The binder covers a patch of strands, neighbouring loops and a short helix on a peptidase inhibitor family I36 protein from Kribbella. The surface mixes hydrophobic side chains with charged ones. The binder is an antibody Fv, and residues are numbered sequentially along each chain.

Target sequence: MQLIRTLAVTAAVGSVVAGLGTIPAQAATGYARCPANRFCVFTGTNGSGVMAYFNDANDPNLGDTSGPRGMNNNIESIWNRRGDEWGLYNDANYKGGLTLILAGAKGNIEARYRNLATSVQDLRA

Starting heavy-chain and light-chain sequences: VH: QVQLVQSGAEVKKPGASVKVSCKVSGYDFRYLLIHWVRQAPGKGLEWMGGFHPRFRRTIYAQKFQGRVTMTEDTSTDTAYMELSSLRSEDTAVYYCATESIIHFARPEDGPWGRGTLVTVSS VL: QSALTQPPSASGSPGQSVTISCTGTSSDNIRGYFVSWYQQHPGKAPKLMIYEDDKRSSGVPDRFSGSKSGNTASLTVSGLQAEDEADYYCSSLDFRTDKLVFGTGTKVTVL

Co-folded model of the target and the binder:
């Protein structure tokens, strides 16, 4: 975590990477991986671990082959860069509501509710 | 700060029903889990059930299944608990209590209402 | 109906410490769930003191502390004061079923 940010600062020292022209910027780490206008979920705290994101497509079962791999029962932090609320649910098919993620919200899910979500839903306000 | 205002005390006869209200202010009613808990005189706390307004989900304690109904009126931010087929052992103080369903930022506390005394006597 | 087990009473002199236990059953165990503790003075609604096993609610003095080991949670009140005389209840919430379970309650007397 600190090493990745340090590497981005040191190795990618923004000016050095930018001064190399066509070399792509170092991959973002942590929350910075979350694209604009997406609802992002992370398997670690503080935007760490594996990231998945959603635009307006719900996932009725994070554990099936159509969903993001490794996300089922593993969500620990979020960044909702969309303008609508998202629901996290303990069970498939949007059952067993765990928490709401307000538009713009960013941070760690309370420890009690981490690693439980099996489905996610755009609750379009 | 969240405030819960409950309806006033009631006296009922066996076999009747009672409907207790709990008006919420100071927080978005949609984002609260509403618990109903009762306490008979000299006894402990007994959970009756809970209601998620935003998720539109109700869970009743098994003991009260079939006798309790929990509803809401979102135009007035008021939760209701109705208990039917009243018996003398239903004499208790009935509390509403809240918990935020937003679990990545506070608040961690849910205030309780002051309670509604329901007395069931023949 | 299931309840978490607490001793019915506990007592101590001013300045002493009291520890209250809260034990789950095999069917309503607390090992995987966070425990809360409530203080209730006569005629008043319960007040949250401890949440998430060991975190103090806002405004609660640090002489109140919580812990959990296995299927047993504990509330310790150190430096007892007269106003600590009250009933104390533990609770746990099963997130998957939304069932809330209270402890049987402990009356604390300050001698």
């Amino acid at each position: 975590m600190q090493l990745i940010r340090t590497l981005a600062v040191t190795a990618a020292v923004g000016s050095v990477v930018a001064g190399l022209g066509t070399i792509p910027a170092q991959a973002a780490t942590g929350y910075a991986r979350c694209p604009a206008n997406r609802f992002c979920v992370f398997t670690g705290t503080n935007g760490s671990g594996v990231m998945a994101y959603f635009n307006d497509a719900n996932d009725p079962n994070l554990g099936d082959t159509s969903g993001p791999r490794g996300m089922n029962n593993n969500i620990e932090s979020i960044w909702n860069r969309r303008g609508d609320e998202w629901g996290l649910y303990n069970d498939a098919n949007y059952k067993g509501g765990l928490t709401l993620i307000l538009a713009g919200a960013k941070g760690n899910i309370e420890a009690r509710y981490r690693n439980l979500a099996t489905s996610v839903q755009d609750l379009r306000a | 700060q969240v405030q819960l205002v409950q309806s006033g005390a009631e006296v009922k006869k066996p076999g009747a029903s009672v409907k207790v209200s709990c008006k919420v202010s100071g927080y978005d009613f949609r984002y609260l889990l509403i618990h109903w808990v009762r306490q008979a005189p000299g006894k402990g706390l007994e959970w009756m059930g809970g209601f998620h307004p935003r998720f539109r989900r109700t869970i009743y304690a098994q003991k009260f299944q079939g006798r309790v109904t929990m509803t809401e009126d979102t135009s007035t931010d008021t939760a209701y608990m109705e208990l039917s087929s009243l018996r003398s052992e239903d004499t208790a103080v009935y509390y509403c209590a809240t918990e935020s369903i937003i679990h990545f930022a506070r608040p961690e506390d849910g205030p309780w209402g002051r309670g509604t005394l329901v007395t069931v006597s023949s | 109906q299931s309840a978490l087990t607490q001793p019915p009473s506990a007592s101590g002199s001013p300045g002493q410490s009291v520890t209250i236990s809260c034990t789950g059953t095999s069917s309503d165990n607390i090992r995987g769930y966070f425990v809360s503790w409530y203080q209730q003075h006569p005629g008043k609604a319960p007040k949250l003191m401890i949440y998430e096993d060991d975190k103090r609610s806002s405004g609660v003095p640090d002489r109140f502390s919580g812990s959990k080991s296995g299927n047993t949670a504990s509330l310790t009140v150190s430096g007892l004061q007269a106003e600590d005389e009250a009933d104390y209840y533990c609770s746990s919430l099963d997130f998957r079923t939304d069932k809330l379970v209270f402890g049987t309650g402990t009356k604390v007397t300050v001698l």

All structures and outcomes are computed by comparing modelled interfaces, not measured. Each candidate is built on, and judged against, the best design so far, called the baseline.

## Candidate 1

What happens with heavy-chain Phe55Tyr and Arg57Trp, both in CDR-H2?

Result: The candidate ranks lower. In the baseline, heavy-chain Phe55 rests against target Tyr89, Gly97, Thr99 and Leu100, while heavy-chain Arg57 only grazes target Gly96 and Gly97. An added hydroxyl or a bulky indole may fit poorly here, but the model cannot place the candidate reliably.

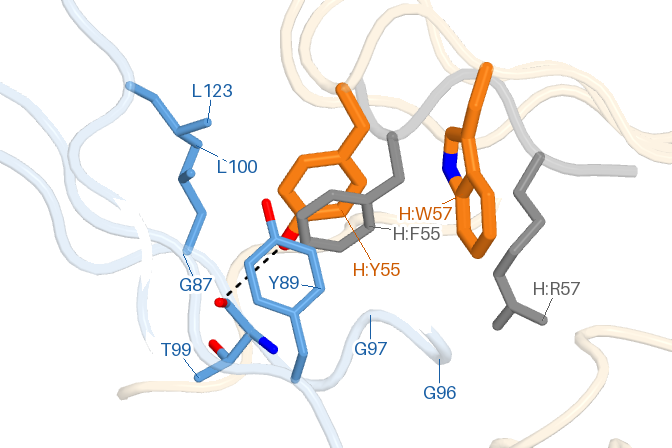
Heavy-chain Phe55Tyr and Arg57Trp near target Tyr89, Gly96 and Gly97, with old side chains gray, new ones orange and target residues blue. Here and below, any dashes link polar atoms that lie close in one sampled model; a bond that most other predictions lack is treated as absent in the text.

## Candidate 2

How do light-chain Phe34Trp in CDR-L1 and Phe95Tyr in CDR-L3 fare?

Result: The pair comes out behind in the prediction. Both original rings meet the target's helix, light-chain Phe34 at target Ala111 and Arg112, and light-chain Phe95 at target Arg112, Tyr113 and nearby Leu116. Larger, more polar rings might crowd this spot, though their placement is uncertain.

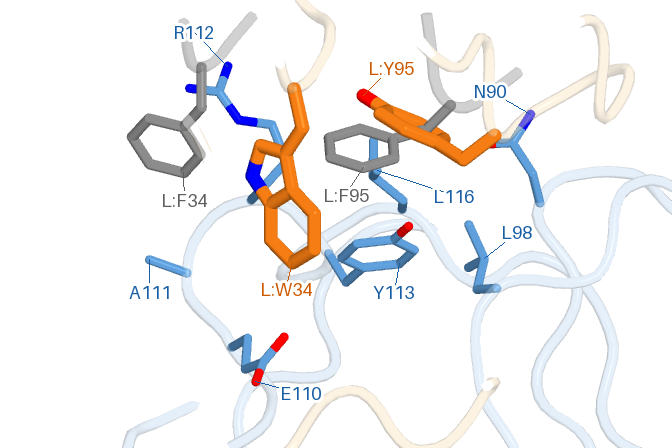
Light-chain Phe34Trp and Phe95Tyr beside target Ala111, Arg112, Tyr113 and Leu116.

## Candidate 3

What does the charge reversal heavy-chain Glu108Lys do in CDR-H3?

Result: This candidate is predicted to bind more weakly. The glutamate has no consistent target partner, and the lysine version yields no dependable structure, so contacts do not explain the loss.

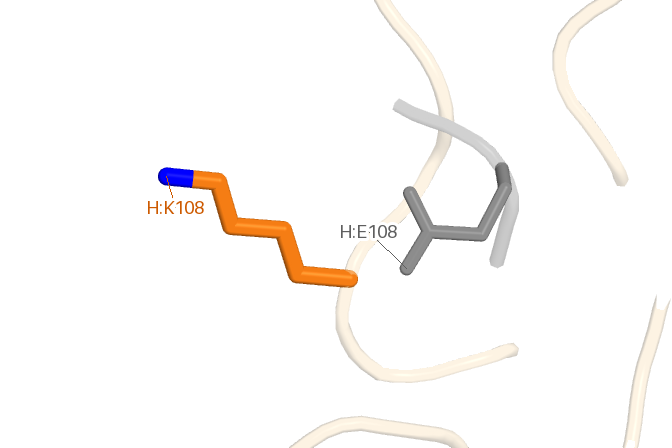
Heavy-chain Glu108Lys overlaid on the baseline pose, with no target residue close enough to draw.

## Candidate 4

How does heavy-chain Ile102Val, in CDR-H3, compare?

Result: It ranks lower. The isoleucine makes a hydrophobic contact with target Leu102. Valine is one carbon smaller and may cover that leucine less well, although its own contacts are unresolved.

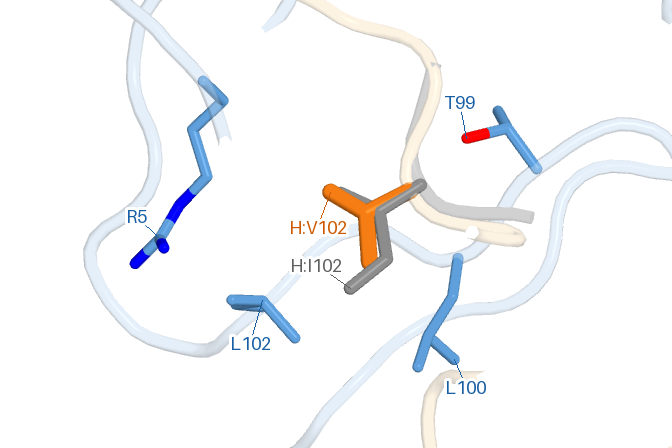
Heavy-chain Ile102Val near target Thr99, Leu100 and Leu102.

## Candidate 5

What about an acid at the same position, heavy-chain Ile102Glu?

Result: Weaker binding is predicted. The model settles on no trustworthy arrangement, but a carboxylate prefers water or polar partners and is plausibly a poor replacement for isoleucine against target Leu102.

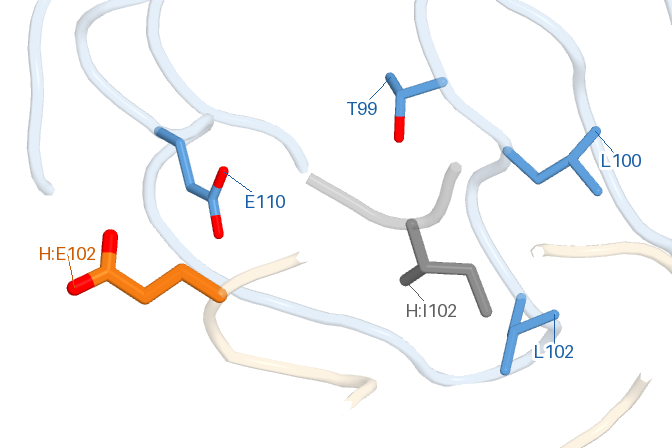
Heavy-chain Ile102Glu overlaid on the baseline pose, near target Leu100, Leu102 and Glu110.

## Candidate 6

What follows from heavy-chain Ile102Thr together with light-chain Leu93Tyr in CDR-L3?

Result: The candidate falls behind in the prediction, and its placement is unreliable. Threonine is smaller and more polar than the isoleucine facing target Leu102. Light-chain Leu93 only brushes target Arg112 and Tyr113, but enlarging it could also contribute.

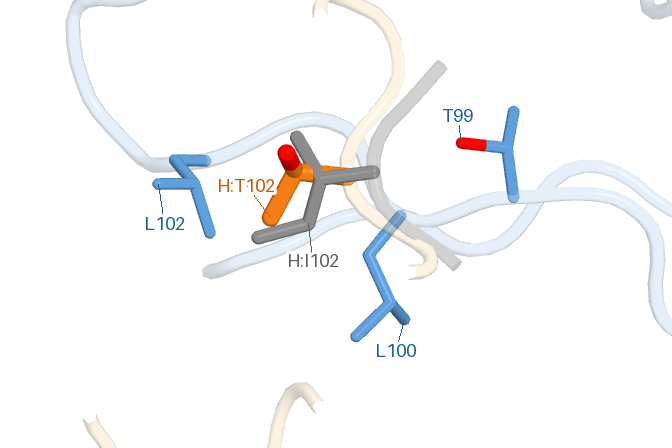
Heavy-chain Ile102Thr with target Thr99, Leu100 and Leu102.

## Candidate 7

Where does light-chain Phe95Pro, in CDR-L3, rank?

Result: It ranks higher and becomes the baseline. Proline touches the same target residues as phenylalanine: Arg112, Tyr113 and Leu116. Elsewhere, heavy-chain Arg54 loses a hydrogen bond to the backbone of target Leu123. These contacts do not account for the gain; proline restricts backbone motion and may hold the loop in a suitable shape.

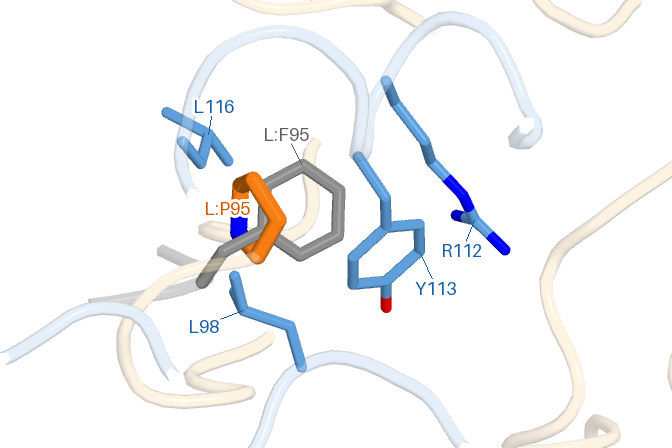
Light-chain Phe95Pro beside target Arg112, Tyr113 and Leu116.

## Candidate 8

What is the effect of heavy-chain Arg54Tyr in CDR-H2 with Ala105Glu in CDR-H3?

Result: The candidate is predicted to bind more tightly, and both substitutions are kept. Heavy-chain Tyr54 replaces arginine's salt bridge to target Glu85 with a hydrogen bond, retains contact with target Leu100 and adds target Leu123. A ring tipped with a hydroxyl seems suited to this mixed patch.

Where alanine only skims target Asn108, heavy-chain Glu105 hydrogen-bonds to that residue's backbone through both its backbone and its side chain. Meanwhile, heavy-chain Phe104 gains target Lys106 and loses target Ile101, and heavy-chain Tyr31 stops packing against target Glu85. Either substitution could drive the gain.

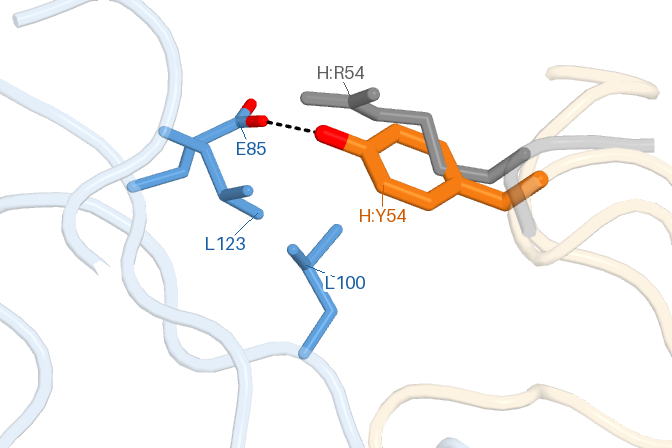
Heavy-chain Arg54Tyr among target Glu85, Leu100 and Leu123.

## Candidate 9

How do heavy-chain His103Arg in CDR-H3 and light-chain Arg96Asn in CDR-L3 perform together?

Result: They rank far lower. In the baseline, heavy-chain His103 hydrogen-bonds to target Thr99, Glu110 and Tyr113, and light-chain Arg96 lies against target Asn90 and Leu116. With two changes and no reliable new structure, the loss cannot be assigned to either.

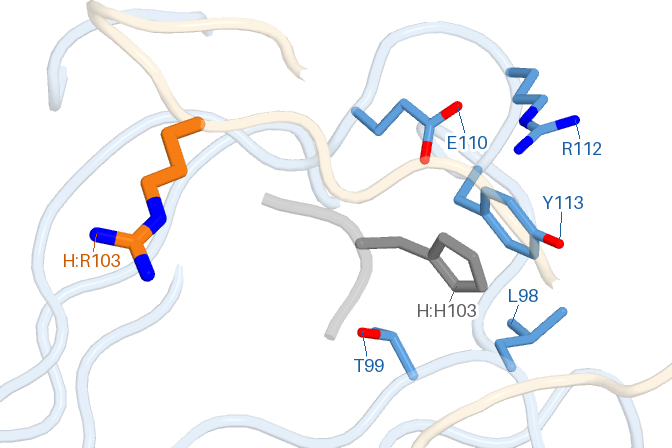
Heavy-chain His103Arg overlaid on the baseline pose, near target Thr99, Glu110 and Tyr113.

## Candidate 10

What comes of heavy-chain Tyr31Trp in CDR-H1 with Phe55Tyr in CDR-H2?

Result: Much weaker binding is predicted. Heavy-chain Tyr31 hydrogen-bonds to target Glu85 and covers target Leu100 and Leu102; tryptophan lacks its hydroxyl. Heavy-chain Phe55Tyr again adds polarity to the ring facing target Tyr89, Gly97 and Thr99. Either could be costly, but the new contacts are uncertain.

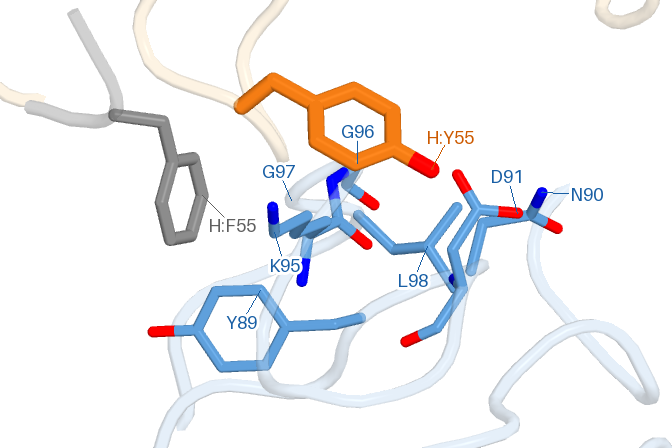
Heavy-chain Phe55Tyr overlaid on the baseline pose, near target Tyr89, Gly96 and Gly97.

## Candidate 11

What happens when heavy-chain Phe104Leu accompanies Glu108Lys in CDR-H3?

Result: The pair comes out ahead in the prediction and joins the baseline. Heavy-chain Phe104 touches target Ile78 and the stretch from Ala105 to Asn108, whereas leucine settles against target Ile78 and Ile109. Unlike the unpartnered glutamate, heavy-chain Lys108 forms a salt bridge with target Glu110, though it also approaches positively charged target Arg112. Heavy-chain Glu105 gains a hydrogen bond to target Asn108 and a salt bridge to target Arg114.

Since the lysine alone ranks lower in candidate 3, its value may depend on the surrounding loop.

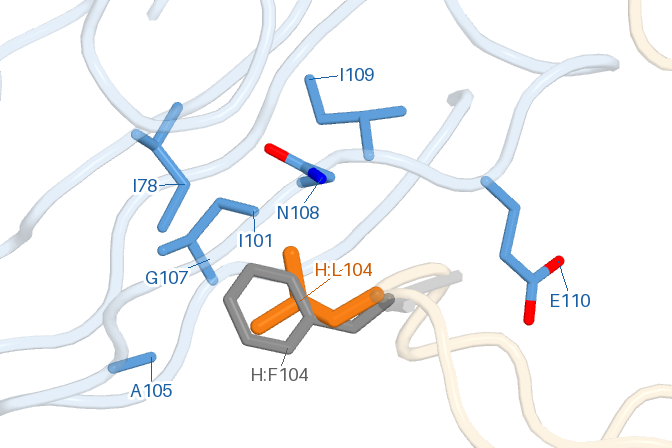
Heavy-chain Phe104Leu near target Ile78, Asn108 and Ile109.

## Candidate 12

How does heavy-chain Lys108Pro fare alongside light-chain Arg96Asn?

Result: The prediction puts this candidate far behind. Proline gives up the salt bridge to target Glu110 and finds no lasting partner, while asparagine still touches target Asn90. The lost bridge is a plausible cause, but light-chain Arg96Asn also appears in candidate 9 and may share responsibility.

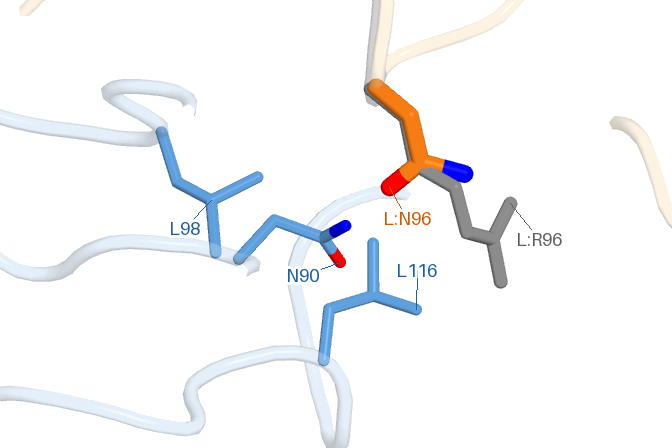
Light-chain Arg96Asn with target Asn90, Leu98 and Leu116.

## Candidate 13

What does heavy-chain His103Arg do on its own?

Result: It ranks higher and is carried forward. Arginine keeps histidine's backbone-mediated hydrogen bonds to target Thr99 and Glu110, and the bond to target Tyr113. It loses the side-chain bond to target Glu110 but reaches the backbone of target Leu98, and light-chain Asp98 gains a hydrogen bond to target Tyr113. These additions may outweigh repulsion from nearby target Arg112.

This casts suspicion on light-chain Arg96Asn in candidate 9, although the baselines differ.

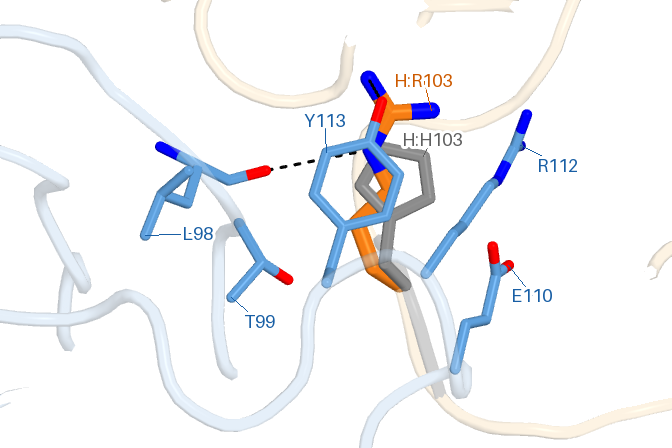
Heavy-chain His103Arg among target Leu98, Thr99, Glu110, Arg112 and Tyr113.

## Candidate 14

Where does light-chain Arg96Asp, a charge reversal in CDR-L3, land?

Result: It is predicted to bind more weakly, so arginine stays. Both side chains contact target Asn90, and heavy-chain Arg57 even gains contact with target Gly96, leaving the loss unexplained. Arginine's length or charge may matter indirectly.

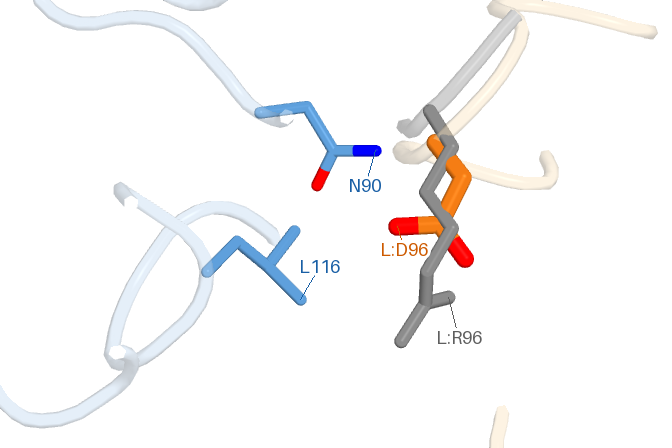
Light-chain Arg96Asp beside target Asn90 and Leu116.

## What the predictions favor

Candidate 13 is the best design and ranks far above the start. It carries light-chain Phe95Pro and heavy-chain Arg54Tyr, His103Arg, Phe104Leu, Ala105Glu and Glu108Lys, and its interface is confidently modelled.

Final sequences: VH: QVQLVQSGAEVKKPGASVKVSCKVSGYDFRYLLIHWVRQAPGKGLEWMGGFHPYFRRTIYAQKFQGRVTMTEDTSTDTAYMELSSLRSEDTAVYYCATESIIRLERPKDGPWGRGTLVTVSS VL: QSALTQPPSASGSPGQSVTISCTGTSSDNIRGYFVSWYQQHPGKAPKLMIYEDDKRSSGVPDRFSGSKSGNTASLTVSGLQAEDEADYYCSSLDPRTDKLVFGTGTKVTVL

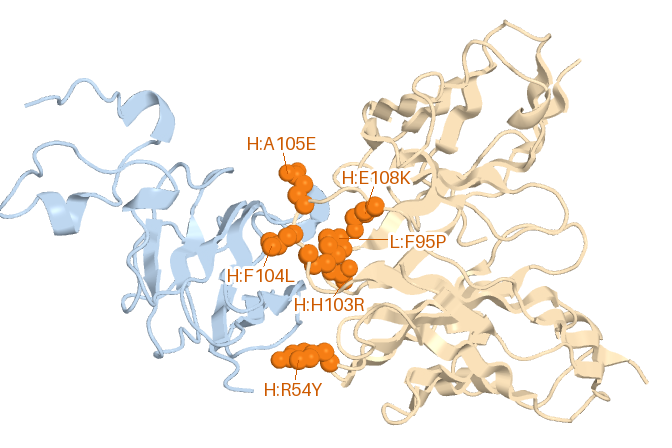
The final complex, with the target pale blue, the binder pale orange and substituted side chains as orange spheres.

The predictions favor an interface centred on CDR-H3, where heavy-chain Ile101, Arg103 and Glu105 pair their backbones with target Leu100, Glu110 and Asn108, respectively. Aliphatic side chains at heavy-chain positions 102 and 104 cover target Leu102, Ile78 and Ile109, and a long hydrogen-bond donor suits position 103 in this loop. Around them, heavy-chain Glu99, Glu105 and Lys108 complement the charges of target Arg112, Arg114 and Glu110.

On the flanks, the favored design offers heavy-chain tyrosines 31 and 54 to target Glu85 and its neighbouring leucines, and heavy-chain Phe55 to target Tyr89. Light-chain Phe34 and Pro95 meet the helix, with arginine preferred at light-chain position 96.

The predictions discourage smaller or polar residues at heavy-chain position 102 and an acid at light-chain position 96. Evidence from paired substitutions also cautions against asparagine there, proline at heavy-chain position 108, and enlarging the aromatic rings already at the interface.